Side-chain recognition between a minibinder and a STAS/SEC14 domain protein

The starting design is a helical minibinder of 90 residues with no well-defined seat on its target, a STAS/SEC14 domain-containing protein from Paenibacillaceae. All structures and outcomes here come from computation, not from experiment.

Target sequence: MIFYDSPQATVTWNEENKVVVLQWKSFAKGEQYRIPLNKVLELAVQKRTNKALYDSRHLAVISPDDQEWVAQEWYLRSMEAGITHSALIVPHKAIAKSSANRMLSGMDISNPTQEFHDIDEAFHWLATVK

Starting binder sequence: MSEEERREAERRLRVAERLLRELERRGLSPEVVRIYRRIIREFRREIRRASSSSSSSSSSSSSESEEARSAARFLFRFARFLLYMFAAFN

Structure prediction before any mutation:
């Protein structure tokens, strides 16, 4: 079910896995970036799911203003909407995340956000979440 | 706060500080970095408050220990989310 569609992004409901799916299609800034993210939260509330998948393979640079908005506002709203587990599909050249993951491994408290290079692996992981 | 709980909280704080340096290296916006740094300062303050009050009421001490653990969980979830959401793309 397509809940939101724009040149930059789609937000859909995956009924089989009970996952809100955001697929980025191109660079997005300002409202082009923020509206789809807010649609994820709206759909998660409507469907009463705690699971989101963000396909970011085609997303480019995220503006500083949009980063700030996510950090100051959207992230807390996502928690209030009930999202507890997020799967992010990232480009293969995202090597720097490996070093950050090594830093976290010694202090792993909980891992409610995971990165993947393959969307099927992401859905498999989300299926293990209650 | 027990001595073991204090040592664990301090270990988590050092990991959070290392993650902050990694976020800066990856070029996240300065304002996002400042938000994360502010949360680290609040976590450090909470650890000190919980440690100082250990000579006071034990129930106050227990409540402050839980606040410190809750703050630590938030910091790591927040840092992990920022890292995965932003650092690969900036």

Each design is made from the best so far, the incumbent, and compared with it. Edited residues always belong to the binder, and the partners they contact belong to the target.

The first design changes leucine 82 to arginine in helix 3 and phenylalanine 89 to valine in the tail. Predicted binding is weaker. Neither version settles on the target, so contacts offer no explanation, and the starting design stays.

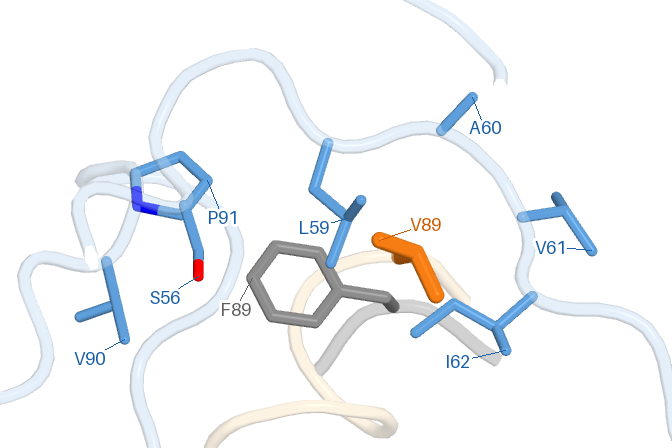
Phenylalanine 89 to valine near target Leu59, Ile62 and Val90, with the old side chain gray, the new one orange and target residues blue. Each close-up shows one of several predicted models, with close polar atoms joined by dashes; the text follows the consensus of the predictions, so the two can differ.

Changing serine 29 to alanine, in the loop before helix 2, is predicted to boost binding greatly. The binder now takes a definite position, with Ala29 resting against Gln67 and hydrogen bonding to it through the backbone. Serine could make that bond too, so a less polar side chain may simply fit better here. This design becomes the incumbent.

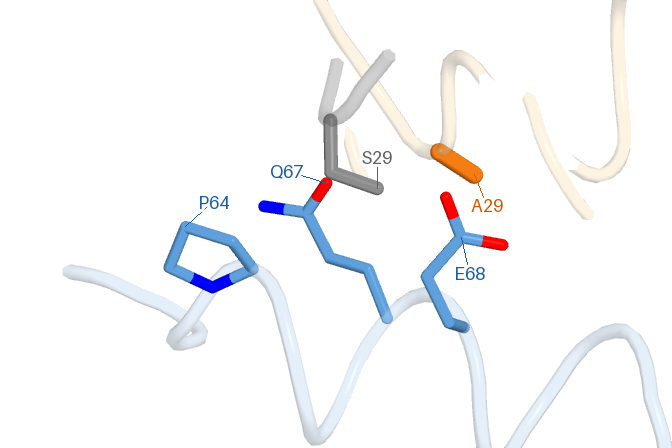
Serine 29 to alanine beside target Pro64, Gln67 and Glu68.

Two helix 3 edits, phenylalanine 76 to tryptophan and phenylalanine 86 to methionine, come out far behind in the prediction. The larger ring at 76 leaves Leu104 and Met107 for Ile109 and Pro112. Met86 keeps Gln67 and Val70 but loses Ile62, and the binder's Arg11, Met85 and Ala87 also lose contacts. The phenylalanines probably fit these greasy patches better, and both stay.

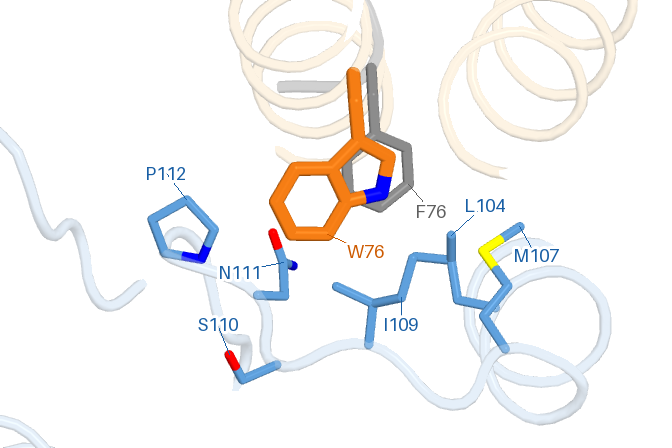
Phenylalanine 76 to tryptophan among target Leu104, Met107, Ile109 and Pro112.

With leucine 83 to isoleucine, also in helix 3, predicted binding is much weaker. Leu83 lies against Ala100, whereas the variant has no reliable placement. Branching next to the backbone may suit this helix less well, and leucine is kept.

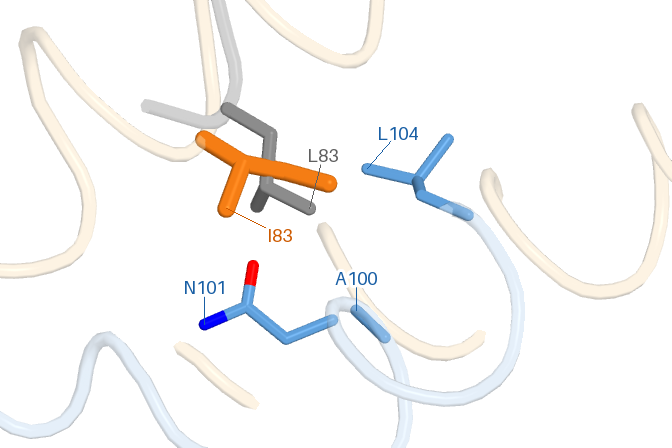
Leucine 83 to isoleucine near target Ala100, Asn101 and Leu104.

The next design changes arginine 77 to serine and tyrosine 84 to alanine, both in helix 3, and comes out ahead in the prediction. Ser77 keeps Pro112 and adds a backbone hydrogen bond to Tyr75. Ala84 gives up the tyrosine's broad packing and its hydrogen bond to Asn101, sitting instead against Leu88 and Glu115. The binder's Arg80 exchanges Asn111 for a salt bridge with Glu115. Smaller side chains may let the helix seat better, though neither edit can be credited alone. Both are carried forward.

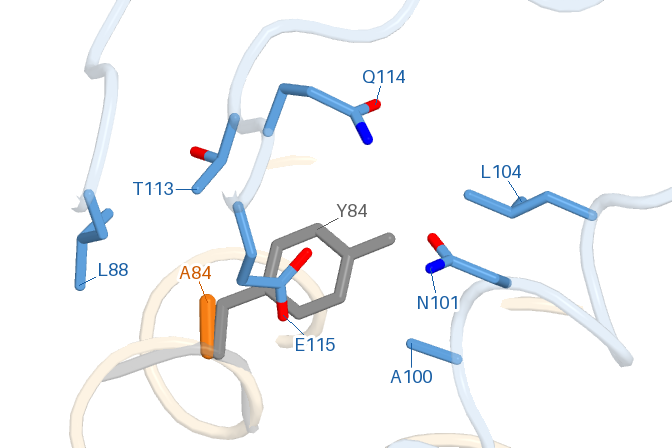
Tyrosine 84 to alanine near target Leu88, Asn101 and Glu115.

Pairing glutamate 22 to tyrosine in helix 1 with leucine 83 to isoleucine is predicted to diminish binding. Tyr22 leans on Met103, which the glutamate only grazed, and Ile83 reaches Ala100, where leucine now has no lasting contact. Helix 2 gains some packing but loses its backbone hydrogen bonds to Glu68, which may outweigh the gains. The incumbent stands.

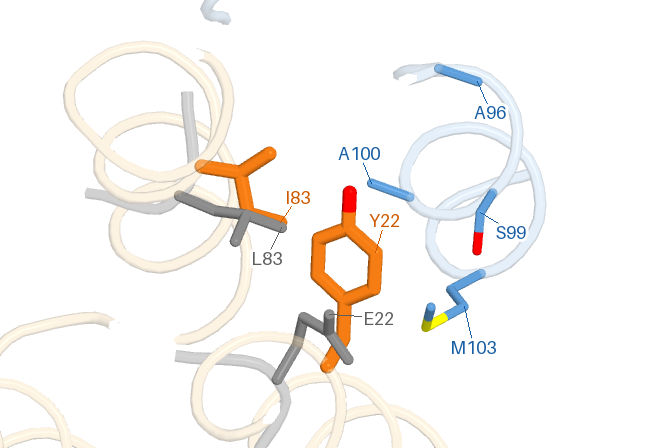
Glutamate 22 to tyrosine and leucine 83 to isoleucine near target Ser99, Ala100 and Met103.

After leucine 83 to lysine and alanine 84 to glutamate, predicted binding is far weaker. The binder loses its defined position. A glutamate at 84 would plausibly crowd Leu88 and repel Glu115, though the lysine may share the blame. Neither edit is kept.

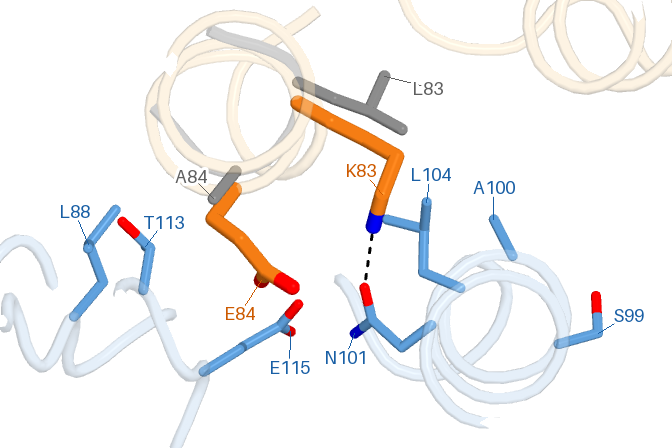
Leucine 83 to lysine and alanine 84 to glutamate near target Leu88, Ala100 and Glu115.

Glutamate 22 to isoleucine, with valine 32 to glutamine in helix 2, falls far behind in the prediction. Ile22 meets Met103, and Gln32 still touches Ala71 and Gln72. However, binder positions 31 and 32 lose their backbone hydrogen bonds to Glu68, and Ala29 no longer rests on Gln67. This edge of the interface seems to loosen, and the design is dropped.

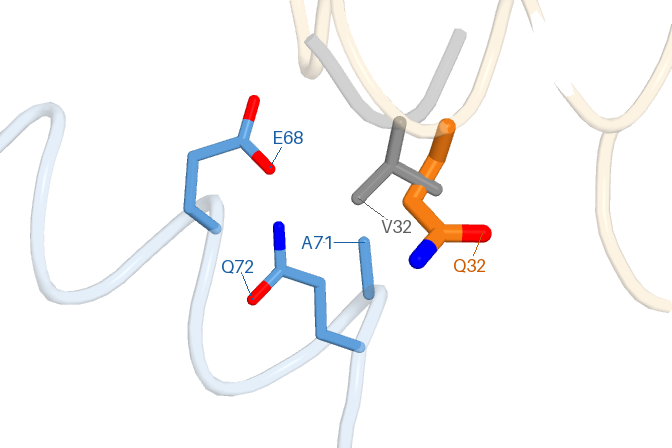
Valine 32 to glutamine beside target Glu68, Ala71 and Gln72.

Changing phenylalanine 81 to alanine and leucine 82 to aspartate is predicted to diminish binding sharply. In the incumbent, Phe81 nestles against Trp74, Tyr75 and Ser86, while Leu82 covers Ala71. The variant finds no settled position, as might follow from removing a ring and putting a charge against nonpolar surface. The incumbent remains.

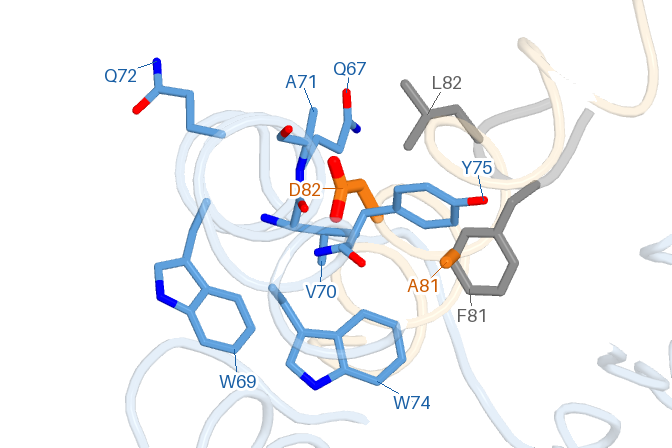
Phenylalanine 81 to alanine and leucine 82 to aspartate, laid onto the earlier design's pose near target Ala71, Trp74 and Tyr75.

Phenylalanine 81 to methionine with leucine 82 to isoleucine also comes out far behind in the prediction. Both replacements are hydrophobic, yet the placement is again uncertain, suggesting that shape matters as well as greasiness. Both are discarded.

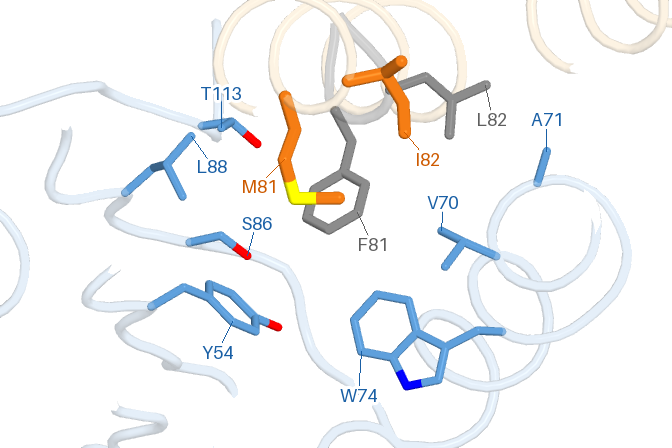
Phenylalanine 81 to methionine and leucine 82 to isoleucine near target Ala71, Trp74 and Ser86.

With glutamate 31 to alanine in helix 2 and phenylalanine 89 to glutamine, predicted binding is stronger. Glu31 sat close to the like-charged Glu68, and alanine keeps the packing without that charge, although the backbone hydrogen bond goes. Gln89 only brushes Ser56, Leu59, Ala60 and Val90, where the ring lay against Ser56, Leu59 and Ile62. Relief of repulsion is a plausible cause, but the edits are not tested apart. This is the new incumbent.

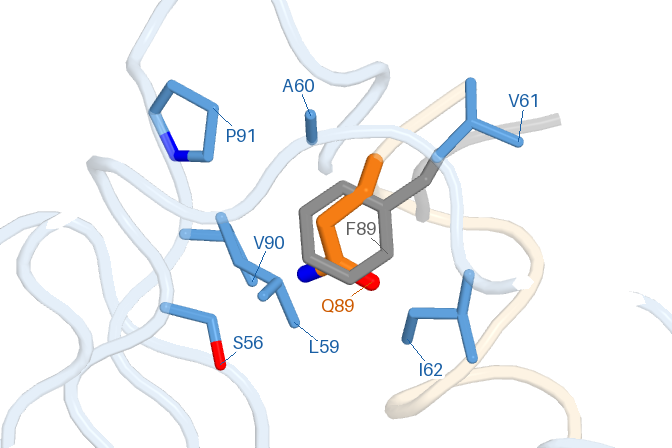
Phenylalanine 89 to glutamine near target Ser56, Leu59, Ile62 and Val90.

Arginine 12 to tryptophan, in helix 1, is predicted to diminish binding. The arginine just skims Met107, and the tryptophan finds no steady partner. So small a change in contacts explains little, and arginine stays.

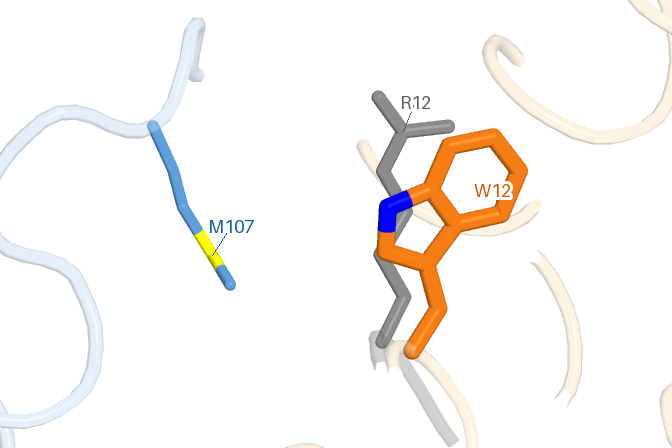
Arginine 12 to tryptophan near target Met107.

For phenylalanine 81 to leucine with leucine 83 to lysine, predicted binding is much weaker. The binder has no dependable seat. Leucine may be a poor substitute against Trp74 and Tyr75, and lysine would bring a charge near Ala100. The pair is rejected.

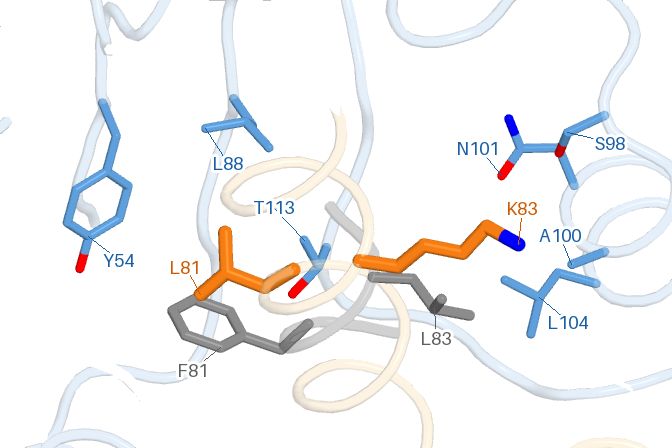
Phenylalanine 81 to leucine and leucine 83 to lysine near target Tyr54, Leu88 and Ala100.

Alanine 84 to glycine, with alanine 88 to proline in the tail, lands far behind in the prediction. Firm packing on Leu88 and Glu115 fades to a light touch, and Pro88 retains only a faint contact with Ala94. The lost methyl group may matter, and both replacements tend to disturb helical backbone. The alanines remain.

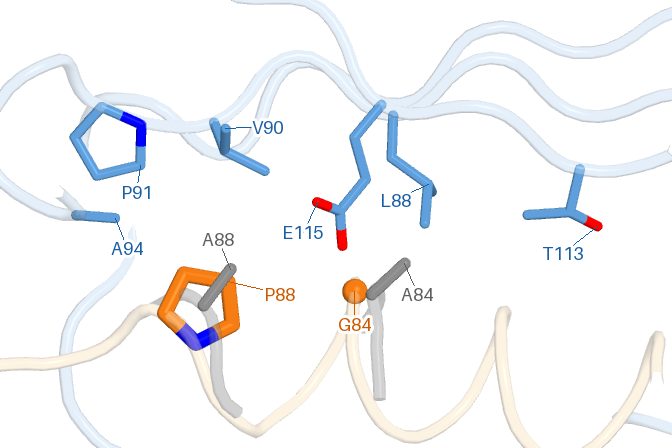
Alanine 84 to glycine and alanine 88 to proline near target Leu88, Ala94 and Glu115.

Changing phenylalanine 81 to tyrosine and leucine 83 to phenylalanine is predicted to diminish binding greatly. Tyr81 keeps Trp74 and Tyr75 but loses Ser86, while Phe83 presses on Ala100. Despite new hydrogen bonds from the binder's Phe78 and Arg80, the added bulk may fit poorly. The incumbent holds.

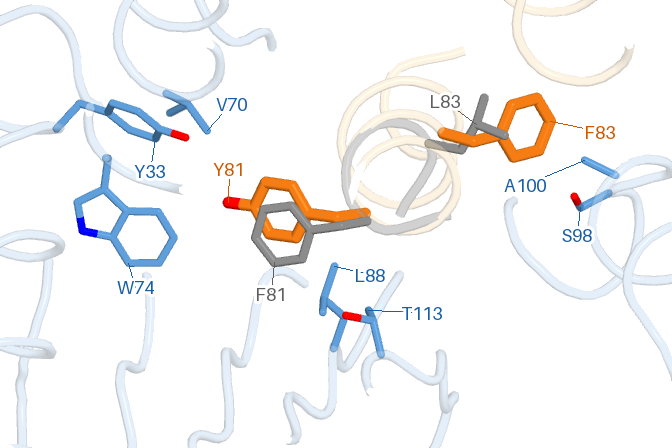
Phenylalanine 81 to tyrosine and leucine 83 to phenylalanine near target Trp74, Leu88 and Ala100.

Glutamate 22 to isoleucine with serine 77 to valine comes out behind in the prediction. In this incumbent, Glu22 hydrogen bonds to Ser99, and Ser77 to Ser110 and the backbone of Asn111. The replacements offer only packing, on Met103 and Pro112 respectively, which apparently does not repay the lost bonds. Neither is adopted.

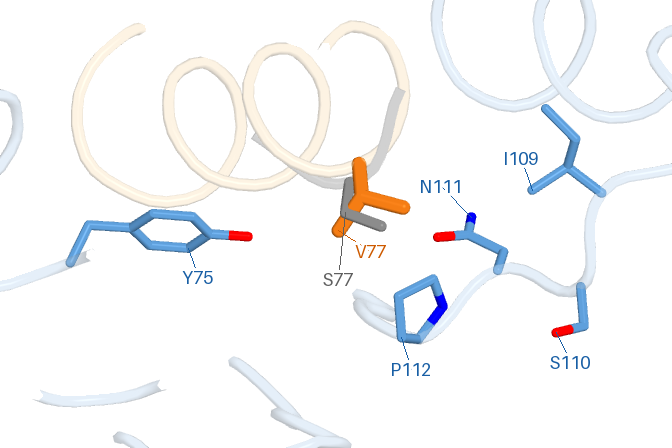
Serine 77 to valine beside target Ser110, Asn111 and Pro112.

With alanine 84 to proline and glutamine 89 to methionine, predicted binding is far weaker. The binder is left without a clear position. Proline could distort helix 3 where it meets Leu88 and Glu115, though the methionine's part is unknown. The incumbent is retained.

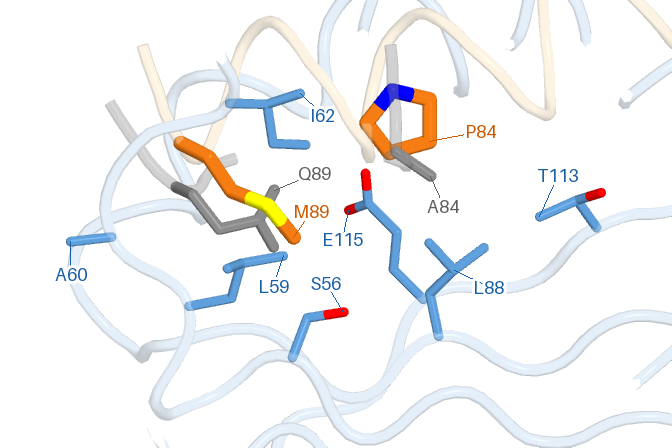
Alanine 84 to proline and glutamine 89 to methionine near target Leu59, Leu88 and Glu115.

The best design overall carries Ala29, Ala31, Ser77, Ala84 and Gln89. Its predicted binding is far stronger than that of the starting design, and its modelled interface is well defined.

Final binder sequence: MSEEERREAERRLRVAERLLRELERRGLAPAVVRIYRRIIREFRREIRRASSSSSSSSSSSSSESEEARSAARFLFSFARFLLAMFAAQN

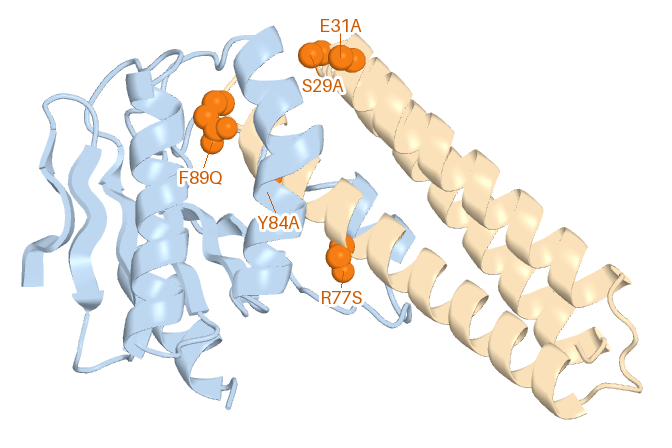
The whole final complex, with the target pale blue, the binder pale orange and side chains that differ from the start as orange spheres.

Against this target, the predictions favor a largely hydrophobic helix 3. Binder Phe76 covers Leu104 and Met107, Phe78 and Leu82 cover Ala71, Phe81 meets Trp74 and Tyr75, and Phe86 meets Ile62 and Val70. From the other helices, Leu19 lies against Met103 and Leu104, and Val32 and Ile35 against Ala71. The binder's polar anchors are Glu22 to Ser99, Ser77 to Ser110 and Asn111, and salt bridges from Arg73 to Asp108 and Arg80 to Glu115.

The predictions also favor alanine at binder positions 29, 31 and 84, and leucine at 83. They disfavor acids facing the target's Glu68 or Glu115, glycine or proline at binder position 84, and replacing Phe81, even conservatively. Most of these preferences rest on paired edits, so they are less certain for any single position.